# Editing a nanobody against a bacterial DUF4143 protein

The target was a bacterial DUF4143 domain-containing protein.

Target sequence: MNPKKVYCVDNGVVFVTSPSFTRDEGRRLENMVFAELRRRYSEIFYYNENRKECDFIVVRNSVPQLAIQVCYALTAENRKREVDGLLDALSFFKMGHGLILTYNQHDKFSVGDKTIEALPVSEYFKD

Starting nanobody sequence: QVQLAESGGGLVQPGGSLRLSCSASGGIFHLYIMGWYRQAPGKQRELVASIPEGSSDNTNYADSVKGRFTISRDNVEKRVYLEMNNLKPEDTAVYYCNAEKGLSEYWGQGTQVTVSS

Co-folded model of the target and the binder:
């Protein structure tokens, strides 16, 4: 049985259906990002369509505002999956820009009319 | 730090038009969700319009201004605009530019818009 990731819309309650410490630094980083986003946003959704996943879609007044993939490290092995999931979410929600929040990597590139920008979680939340 | 400066407010007759502009300095402009808020005397500040980071088409409008106001951004010049058409007396308020990213939020000084005959 595969664990499910569920993010509730009311009061910021999050149900984690897998062991919290699988030694998965990506899951830890994802949980940290969710905790930070919840401080400002009340409507945060998980996108999953046809095996394309995007960790967080932030909505305000029924309008998607942010599309965020969290990935501890982008590697040759996971880059296509992470980018494709984000691109699918951007297309579905008619968004032109998406974020990949990482531990310490920076990147910026375009695929068609979409721009994807990777930056560290710490930099995104710090000004 | 991000610094925001509004301009374009003024006095206009009902049915008229105004274009507000907000210039931004500091920070990485394209990463910010930009917005316009307004506050009339004795009322709470309310969202008028917002536009997501990058070049997305997912603009957000208050119901009271939908169809009359248009938000846009210029990421090269680091500006956000609010085109206001068919203005009504109830649109009278101080209009504030807003920028948000992560937990950070910044406000301009505000520009007065007065719709009166």
């Amino acid at each position: 049985m595969n664990p499910k990731k569920v993010y509730c819309v009311d009061n910021g309650v999050v149900f984690v259906t897998s062991p919290s410490f699988t030694r998965d630094e990506g899951r830890r980083l994802e949980n940290m990002v969710f905790a930070e986003l919840r401080r400002r946003y009340s409507e945060i959704f998980y996108y999953n369509e046809n095996r394309k996943e995007c960790d967080f879609i932030v909505v305000r007044n029924s309008v998607p505002q942010l599309a965020i993939q969290v990935c501890y490290a982008l590697t040759a092995e996971n880059r296509k999956r992470e980018v494709d999931g984000l691109l699918d979410a951007l297309s579905f929600f008619k968004m032109g820009h998406g974020l990949i929040l990482t531990y310490n990597q920076h990147d910026k590139f375009s695929v068609g009319d979409k721009t994807i920008e990777a930056l560290p979680v710490s930099e995104y939340f710090k000004d | 730090q991000v610094q925001l400066a509004e301009s374009g407010g003024g006095l206009v007759q009902p049915g008229g038009s105004l274009r507000l502009s907000c210039s931004a300095s500091g920070g990485i402009f394209h990463l910010y969700i930009m917005g316009w808020y307004r506050q009339a005397p004795g009322k709470q500040r309310e969202l008028v319009a917002s536009i997501p980071e990058g070049s997305s088409d997912n603009t957000n409008y208050a119901d009271s201004v939908k169809g009359r106001f248009t938000i846009s951004r210029d990421n090269v010049e680091k500006r956000v605009y609010l085109e206001m058409n068919n203005l009504k007396p109830e649109d009278t308020a101080v209009y504030y530019c807003n920028a948000e990213k992560g937990l950070s939020e910044y406000w301009g000084q505000g520009t007065q818009v007065t719709v009166s005959s």

All structures and binding outcomes here were computed from models of the complex, not measured.

## CDR3 and its neighbouring loops

The first candidate combined L31I and L103N. Binder Leu31 grazed target His97, Leu99, Glu117 and Leu119, while binder Leu103 lay against target Glu36 and Arg39 and hydrogen-bonded through its backbone to Arg40. The pair scored far below the starting design. The nanobody could not be placed reliably, so no contacts explained the loss.

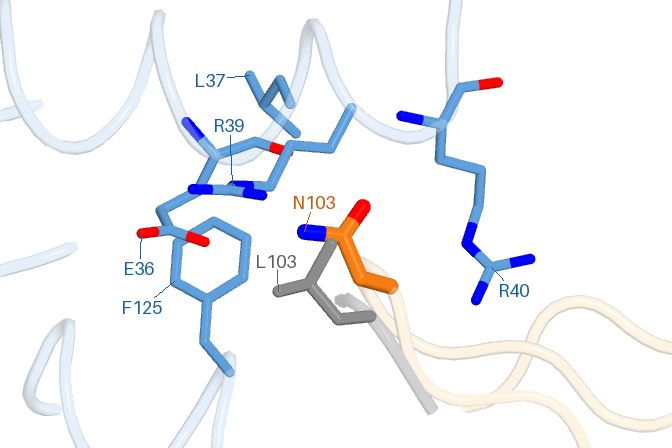
L103N overlaid on the starting pose, with the old side chain gray, the new one orange, and target Glu36, Arg39 and Arg40 blue. Dashes in these pictures mark polar contacts in a single prediction; the text follows the consensus of the predictions, so the two can differ.

Next came E53A and L103S. Binder Glu53 rested on target Leu66 and His97, and binder Leu103 on target Glu36 and Arg39. Predicted binding was improved, and this became the running best. Ala53 only brushed the target, while Ser103 kept the bond to target Arg40 and added one to the backbone of Phe125. That bond, or removing a charge from a partly nonpolar patch, may have helped.

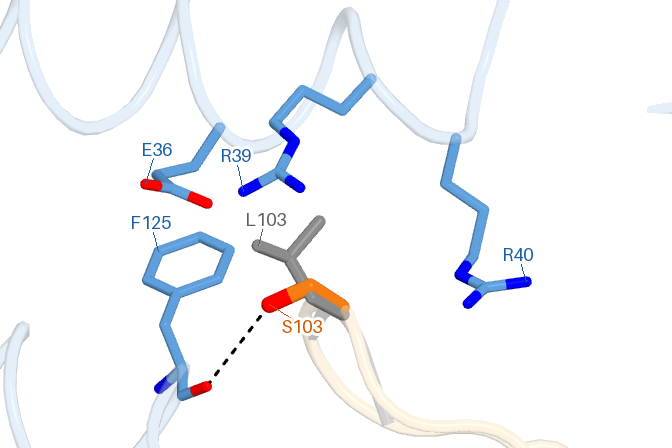
L103S beside target Glu36, Arg39, Arg40 and Phe125.

S56D, E100D and G102P were made together. Binder Ser56 skimmed target Lys94 to Gly96, binder Glu100 formed salt bridges with target Arg40 and Arg60, and the backbone of binder Gly102 bonded to Arg40. The edits were predicted to stabilize the complex, and all were carried forward.

Asp56 made no lasting contact, and Asp100 kept both bridges while adding a hydrogen bond to target Tyr41. Pro102 settled among target Leu37, Tyr41, Leu66, Tyr124 and Phe125. Its ring plausibly filled a hydrophobic pocket and stiffened the loop, though its contribution was not isolated.

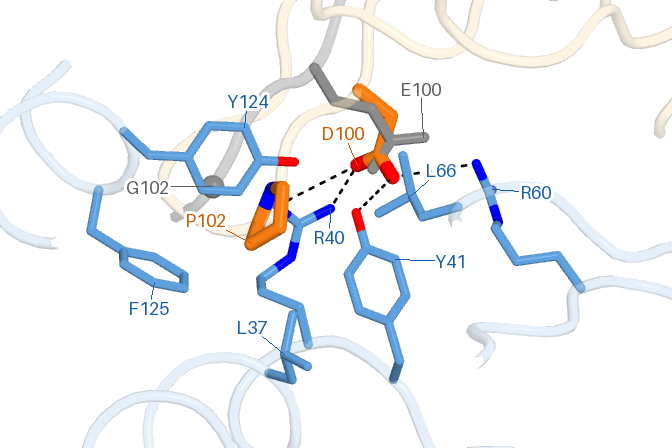
G102P and E100D among target Leu37, Arg40, Tyr41, Arg60, Tyr124 and Phe125.

## CDR2 at target Gln65 and Leu66

I51V and A53E changed two lightly engaged binder residues: Ile51 grazed target Gln65, and Ala53 grazed target Gln65, Leu66 and His97. The predicted effect was strongly negative. Val51 had no steady partner, while Glu53 lay on target Leu66 and Leu99 and hydrogen-bonded to His97. Stripping water from a carboxylate beside leucines may have cost more than the bond returned, or the smaller valine may have supported CDR2 less well.

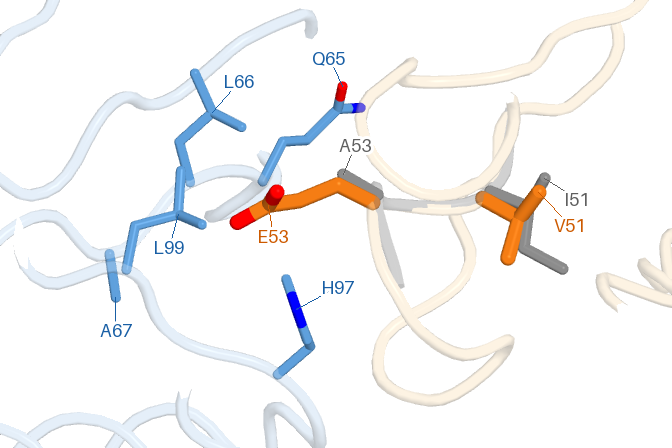
A53E and I51V near target Gln65, Leu66, His97 and Leu99.

Another candidate carried S50N and P52I. Binder Ser50 just reached target Gln65, and binder Pro52 sat against it. Predicted binding was greatly reduced. Both replacements met Gln65 much as before, but binder His30 and Leu31 lost their packing against target Glu117 and Tyr124, respectively. A change in CDR2 shape may have spread to CDR1.

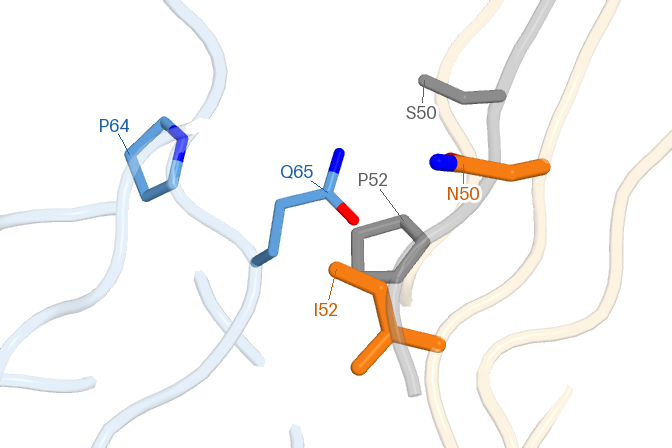
P52I and S50N beside target Pro64 and Gln65.

## Around target His97, Tyr124 and Phe125

L31Y, S50G and S103L followed. In the running best, binder Leu31 leaned on target Tyr124, Ser50 brushed target Gln65, and Ser103 lay against target Phe125. This candidate scored far below it.

Tyr31 hydrogen-bonded to target Glu117 and also touched Leu119 and Tyr124. Gly50 made no steady contact, and Leu103 stayed on target Phe125. Binder Lys101 and Ser104, however, lost the backbone hydrogen bonds they made to target Arg40 in the running best, which may have outweighed the tyrosine's gains.

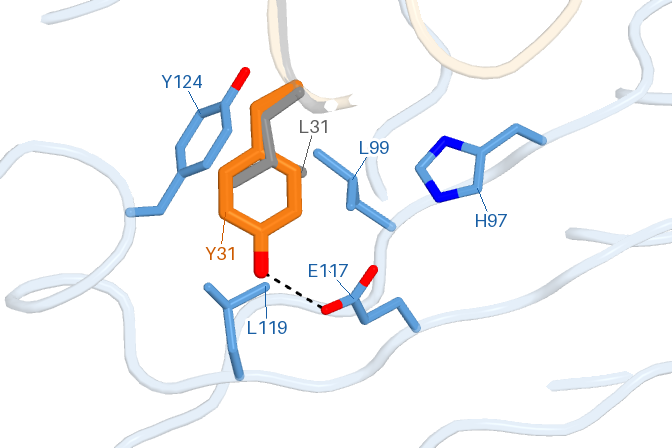
L31Y among target His97, Leu99, Glu117, Leu119 and Tyr124.

G54Q and S103M enlarged binder Gly54, which grazed target His97, and binder Ser103, which touched target Phe125. They were predicted to destabilize the complex. Gln54 pressed on His97 and Met103 reached target Glu36 as well as Phe125, but binder Lys101 lost its backbone bond to target Arg40 and its packing on Tyr124. The extra side-chain contact seemed to come at the expense of CDR3's fit.

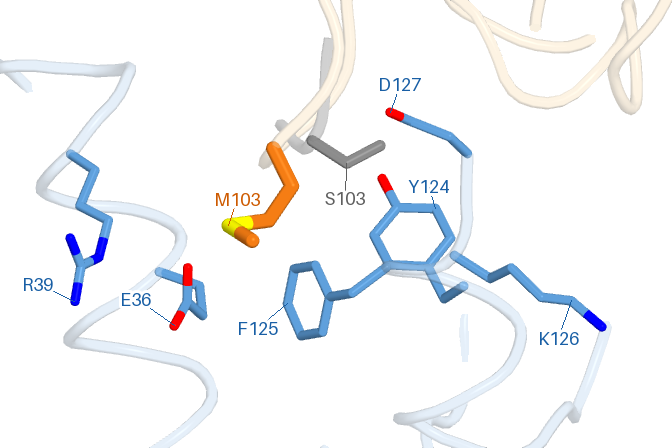
S103M near target Glu36, Arg39, Tyr124 and Phe125.

P102A and S103R altered binder Pro102, in the pocket lined by target Leu37, Tyr41, Leu66, Tyr124 and Phe125, and binder Ser103, beside Phe125. The predicted effect was negative. Ala102 made backbone hydrogen bonds to target Arg40 and Tyr41 but packed only against Phe125, and Arg103 formed a salt bridge with target Glu36. These gains apparently did not repay the emptier pocket and the loss of backbone bonds from binder Lys101 and Ser104 to target Arg40.

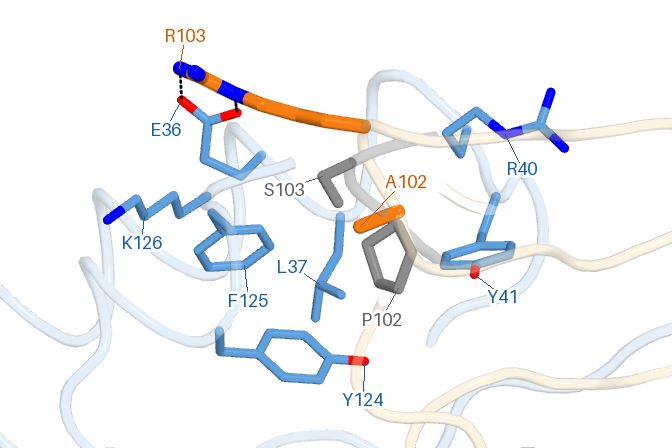
P102A and S103R with target Glu36, Arg40, Tyr41 and Phe125.

P52Y was paired with S104E. Binder Pro52 rested on target Gln65, while binder Ser104 hydrogen-bonded to target Arg40 and Asp127. Predicted binding was sharply reduced. Tyr52 lay on target Leu66 and His97, and CDR1 again lost packing against target Glu117 and Tyr124. Glu104 put a negative charge next to target Asp127, so both repulsion and altered loop shape were plausible causes.

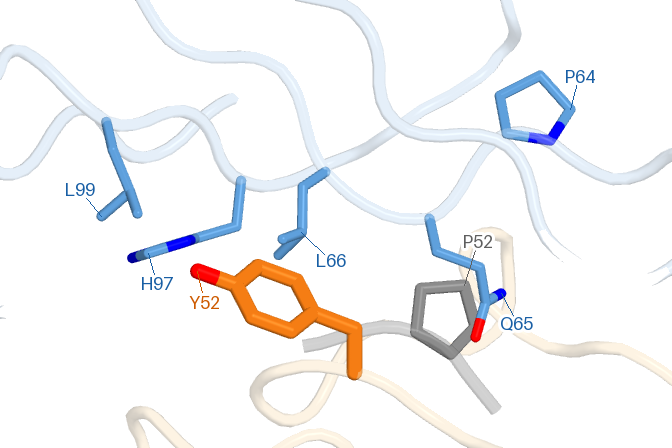
P52Y near target Gln65, Leu66, His97 and Leu99.

P102G and S103L replaced the binder's pocket-filling proline and the serine touching target Phe125. The result scored far below the running best. Gly102 bonded through its backbone to target Arg40 and Tyr41, and Leu103 touched target Arg39 and bonded to Arg40, while binder Lys101 and Ser104 lost their bonds to that arginine. Glycine has no side chain to bury, so the vacant pocket and a looser loop probably contributed.

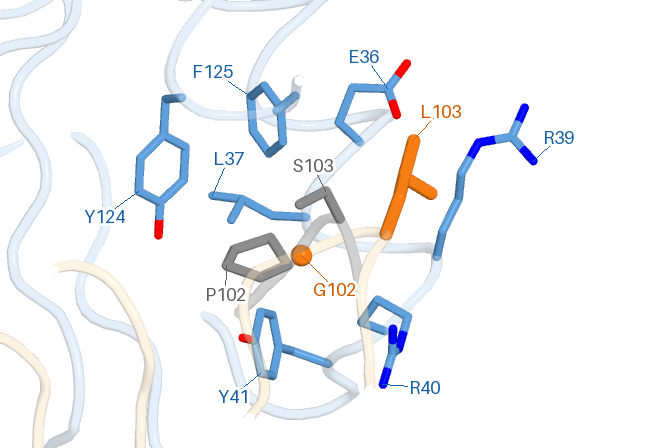
P102G and S103L among target Leu37, Arg39, Arg40, Tyr41 and Phe125.

## CDR1 at target Glu117, and the adjoining loops

In the candidate with H30Q and P102D, the edited binder residues were His30, which lay against and hydrogen-bonded to target Glu117, and Pro102 in the pocket. The pair was predicted to destabilize the complex severely. No dependable arrangement emerged from which to read contacts. A charged aspartate would be expected to suit the nonpolar pocket poorly, though losing the histidine could also have mattered.

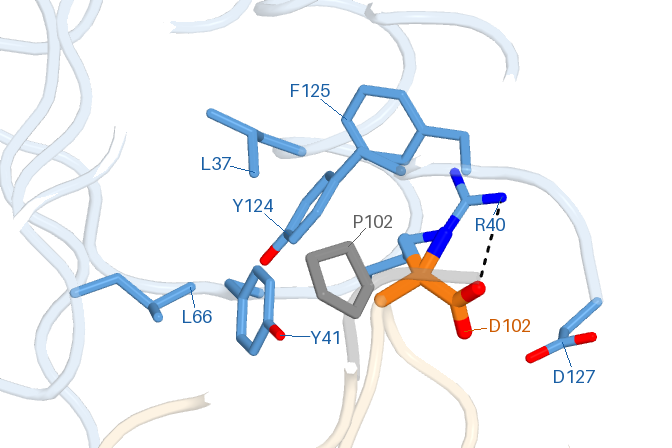
P102D with target Leu37, Tyr41, Leu66, Tyr124 and Phe125.

L31M and P52V exchanged nonpolar side chains where binder Leu31 met target Tyr124 and binder Pro52 met target Gln65. Their predicted effect was strongly negative. Met31 spread across target Leu99, Glu117, Leu119 and Tyr124, and Val52 stayed on Gln65, but binder His30 shifted its packing from target Glu117 to His97. Every candidate replacing Pro52 had cost His30 that contact, suggesting that the proline helped position the loops.

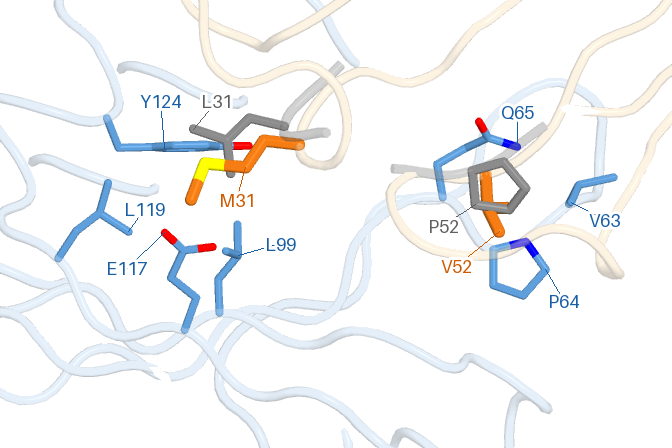
L31M and P52V near target Gln65, Leu99, Glu117, Leu119 and Tyr124.

## Binder position 100 between target Arg40 and Arg60

D100E, P102G and S103L restored the starting CDR3. Binder Asp100 bridged target Arg40 and Arg60 and bonded to Tyr41, binder Pro102 filled the pocket, and binder Ser103 touched target Phe125. Predicted binding was reduced. Glu100 kept both salt bridges, but Gly102 offered only a backbone bond to target Arg40, so lost pocket packing was a likely cause. The drop was smaller than with P102G and S103L alone, hinting that glutamate helped in this setting.

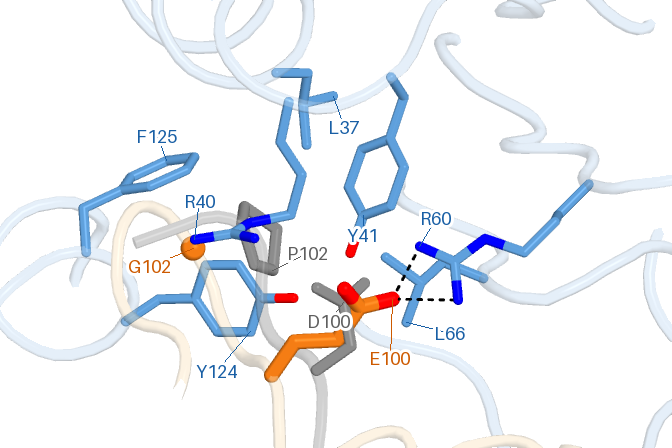
P102G and D100E among target Leu37, Arg40, Tyr41, Arg60 and Phe125.

D57P, N58K and D100K came next. Binder Asp57 skimmed target Lys94 to Gly96, binder Asn58 hydrogen-bonded to the backbone of target Phe93, and binder Asp100 paired with the two arginines. The candidate scored far below the running best, and its placement was too uncertain to assign contacts. Lysine between arginines would probably be repelled, although the CDR2 edits may have shared the blame.

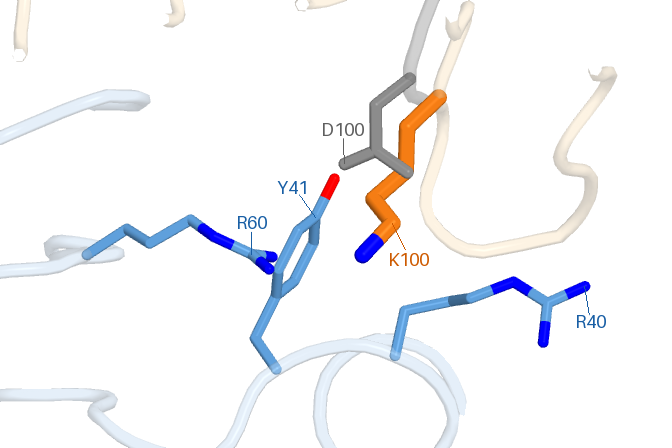
D100K beside target Arg40, Tyr41 and Arg60.

A53I was combined with D100E. Binder Ala53 only brushed target Gln65, Leu66 and His97, while binder Asp100 engaged target Arg40, Tyr41 and Arg60. This candidate scored above the running best and replaced it.

Ile53 nestled against target Leu66, His97 and Leu99. Glu100 kept the bond to target Tyr41 and the bridge to Arg60, and now packed against Arg40. Isoleucine plausibly covered the patch that alanine scarcely reached, without the cost of burying a charge, though either edit could have supplied the gain.

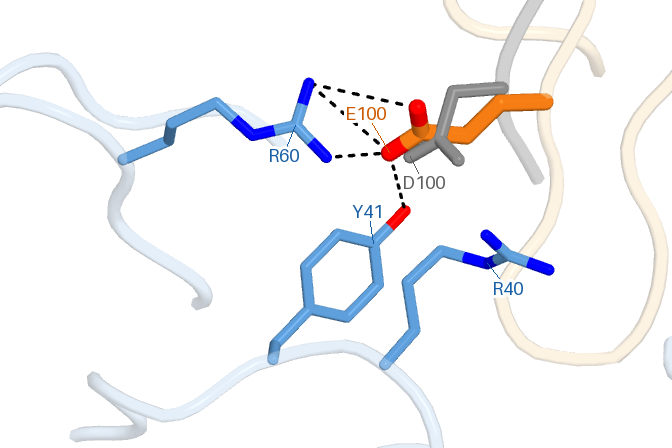
D100E beside target Arg40, Tyr41 and Arg60.

## The whole interface

That candidate was the overall best. It differed from the start by E53I, S56D, G102P and L103S, scored far above it, and had a confidently modelled interface.

Final nanobody sequence: QVQLAESGGGLVQPGGSLRLSCSASGGIFHLYIMGWYRQAPGKQRELVASIPIGSDDNTNYADSVKGRFTISRDNVEKRVYLEMNNLKPEDTAVYYCNAEKPSSEYWGQGTQVTVSS

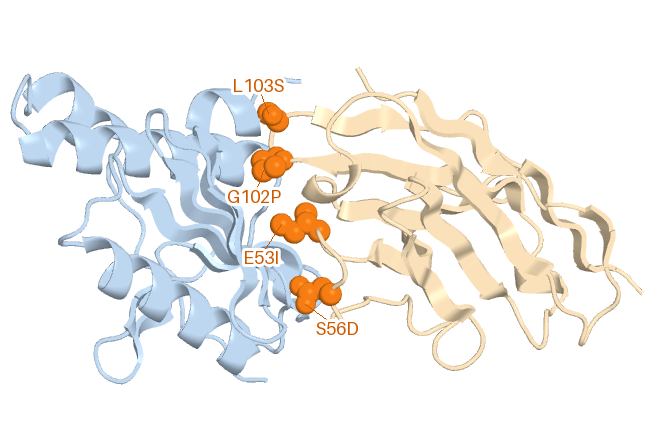
The final complex, with the target pale blue, the binder pale orange, and side chains that differ from the start as orange spheres.

Because edits came in groups, the preferences at single positions remained inferences. In CDR3, the predictions favored an acidic residue at binder position 100 facing target Arg40 and Arg60, proline at 102 in the hydrophobic pocket, and a small serine at 103 beside target Phe125, with the loop's backbone bonded to Arg40. In CDR2, they favored proline at 52 and a nonpolar side chain at 53 against target Leu66, His97 and Leu99. Binder His30, Asp56, Asn58 and Asn60 supplied further hydrogen bonds, and binder Glu105 a salt bridge to target Arg40.

The predictions disfavored candidates that put charge on the nonpolar patches, set like charges beside the target's arginines or Asp127, or gained bulky contacts while disturbing those that CDR1 and CDR3 already made.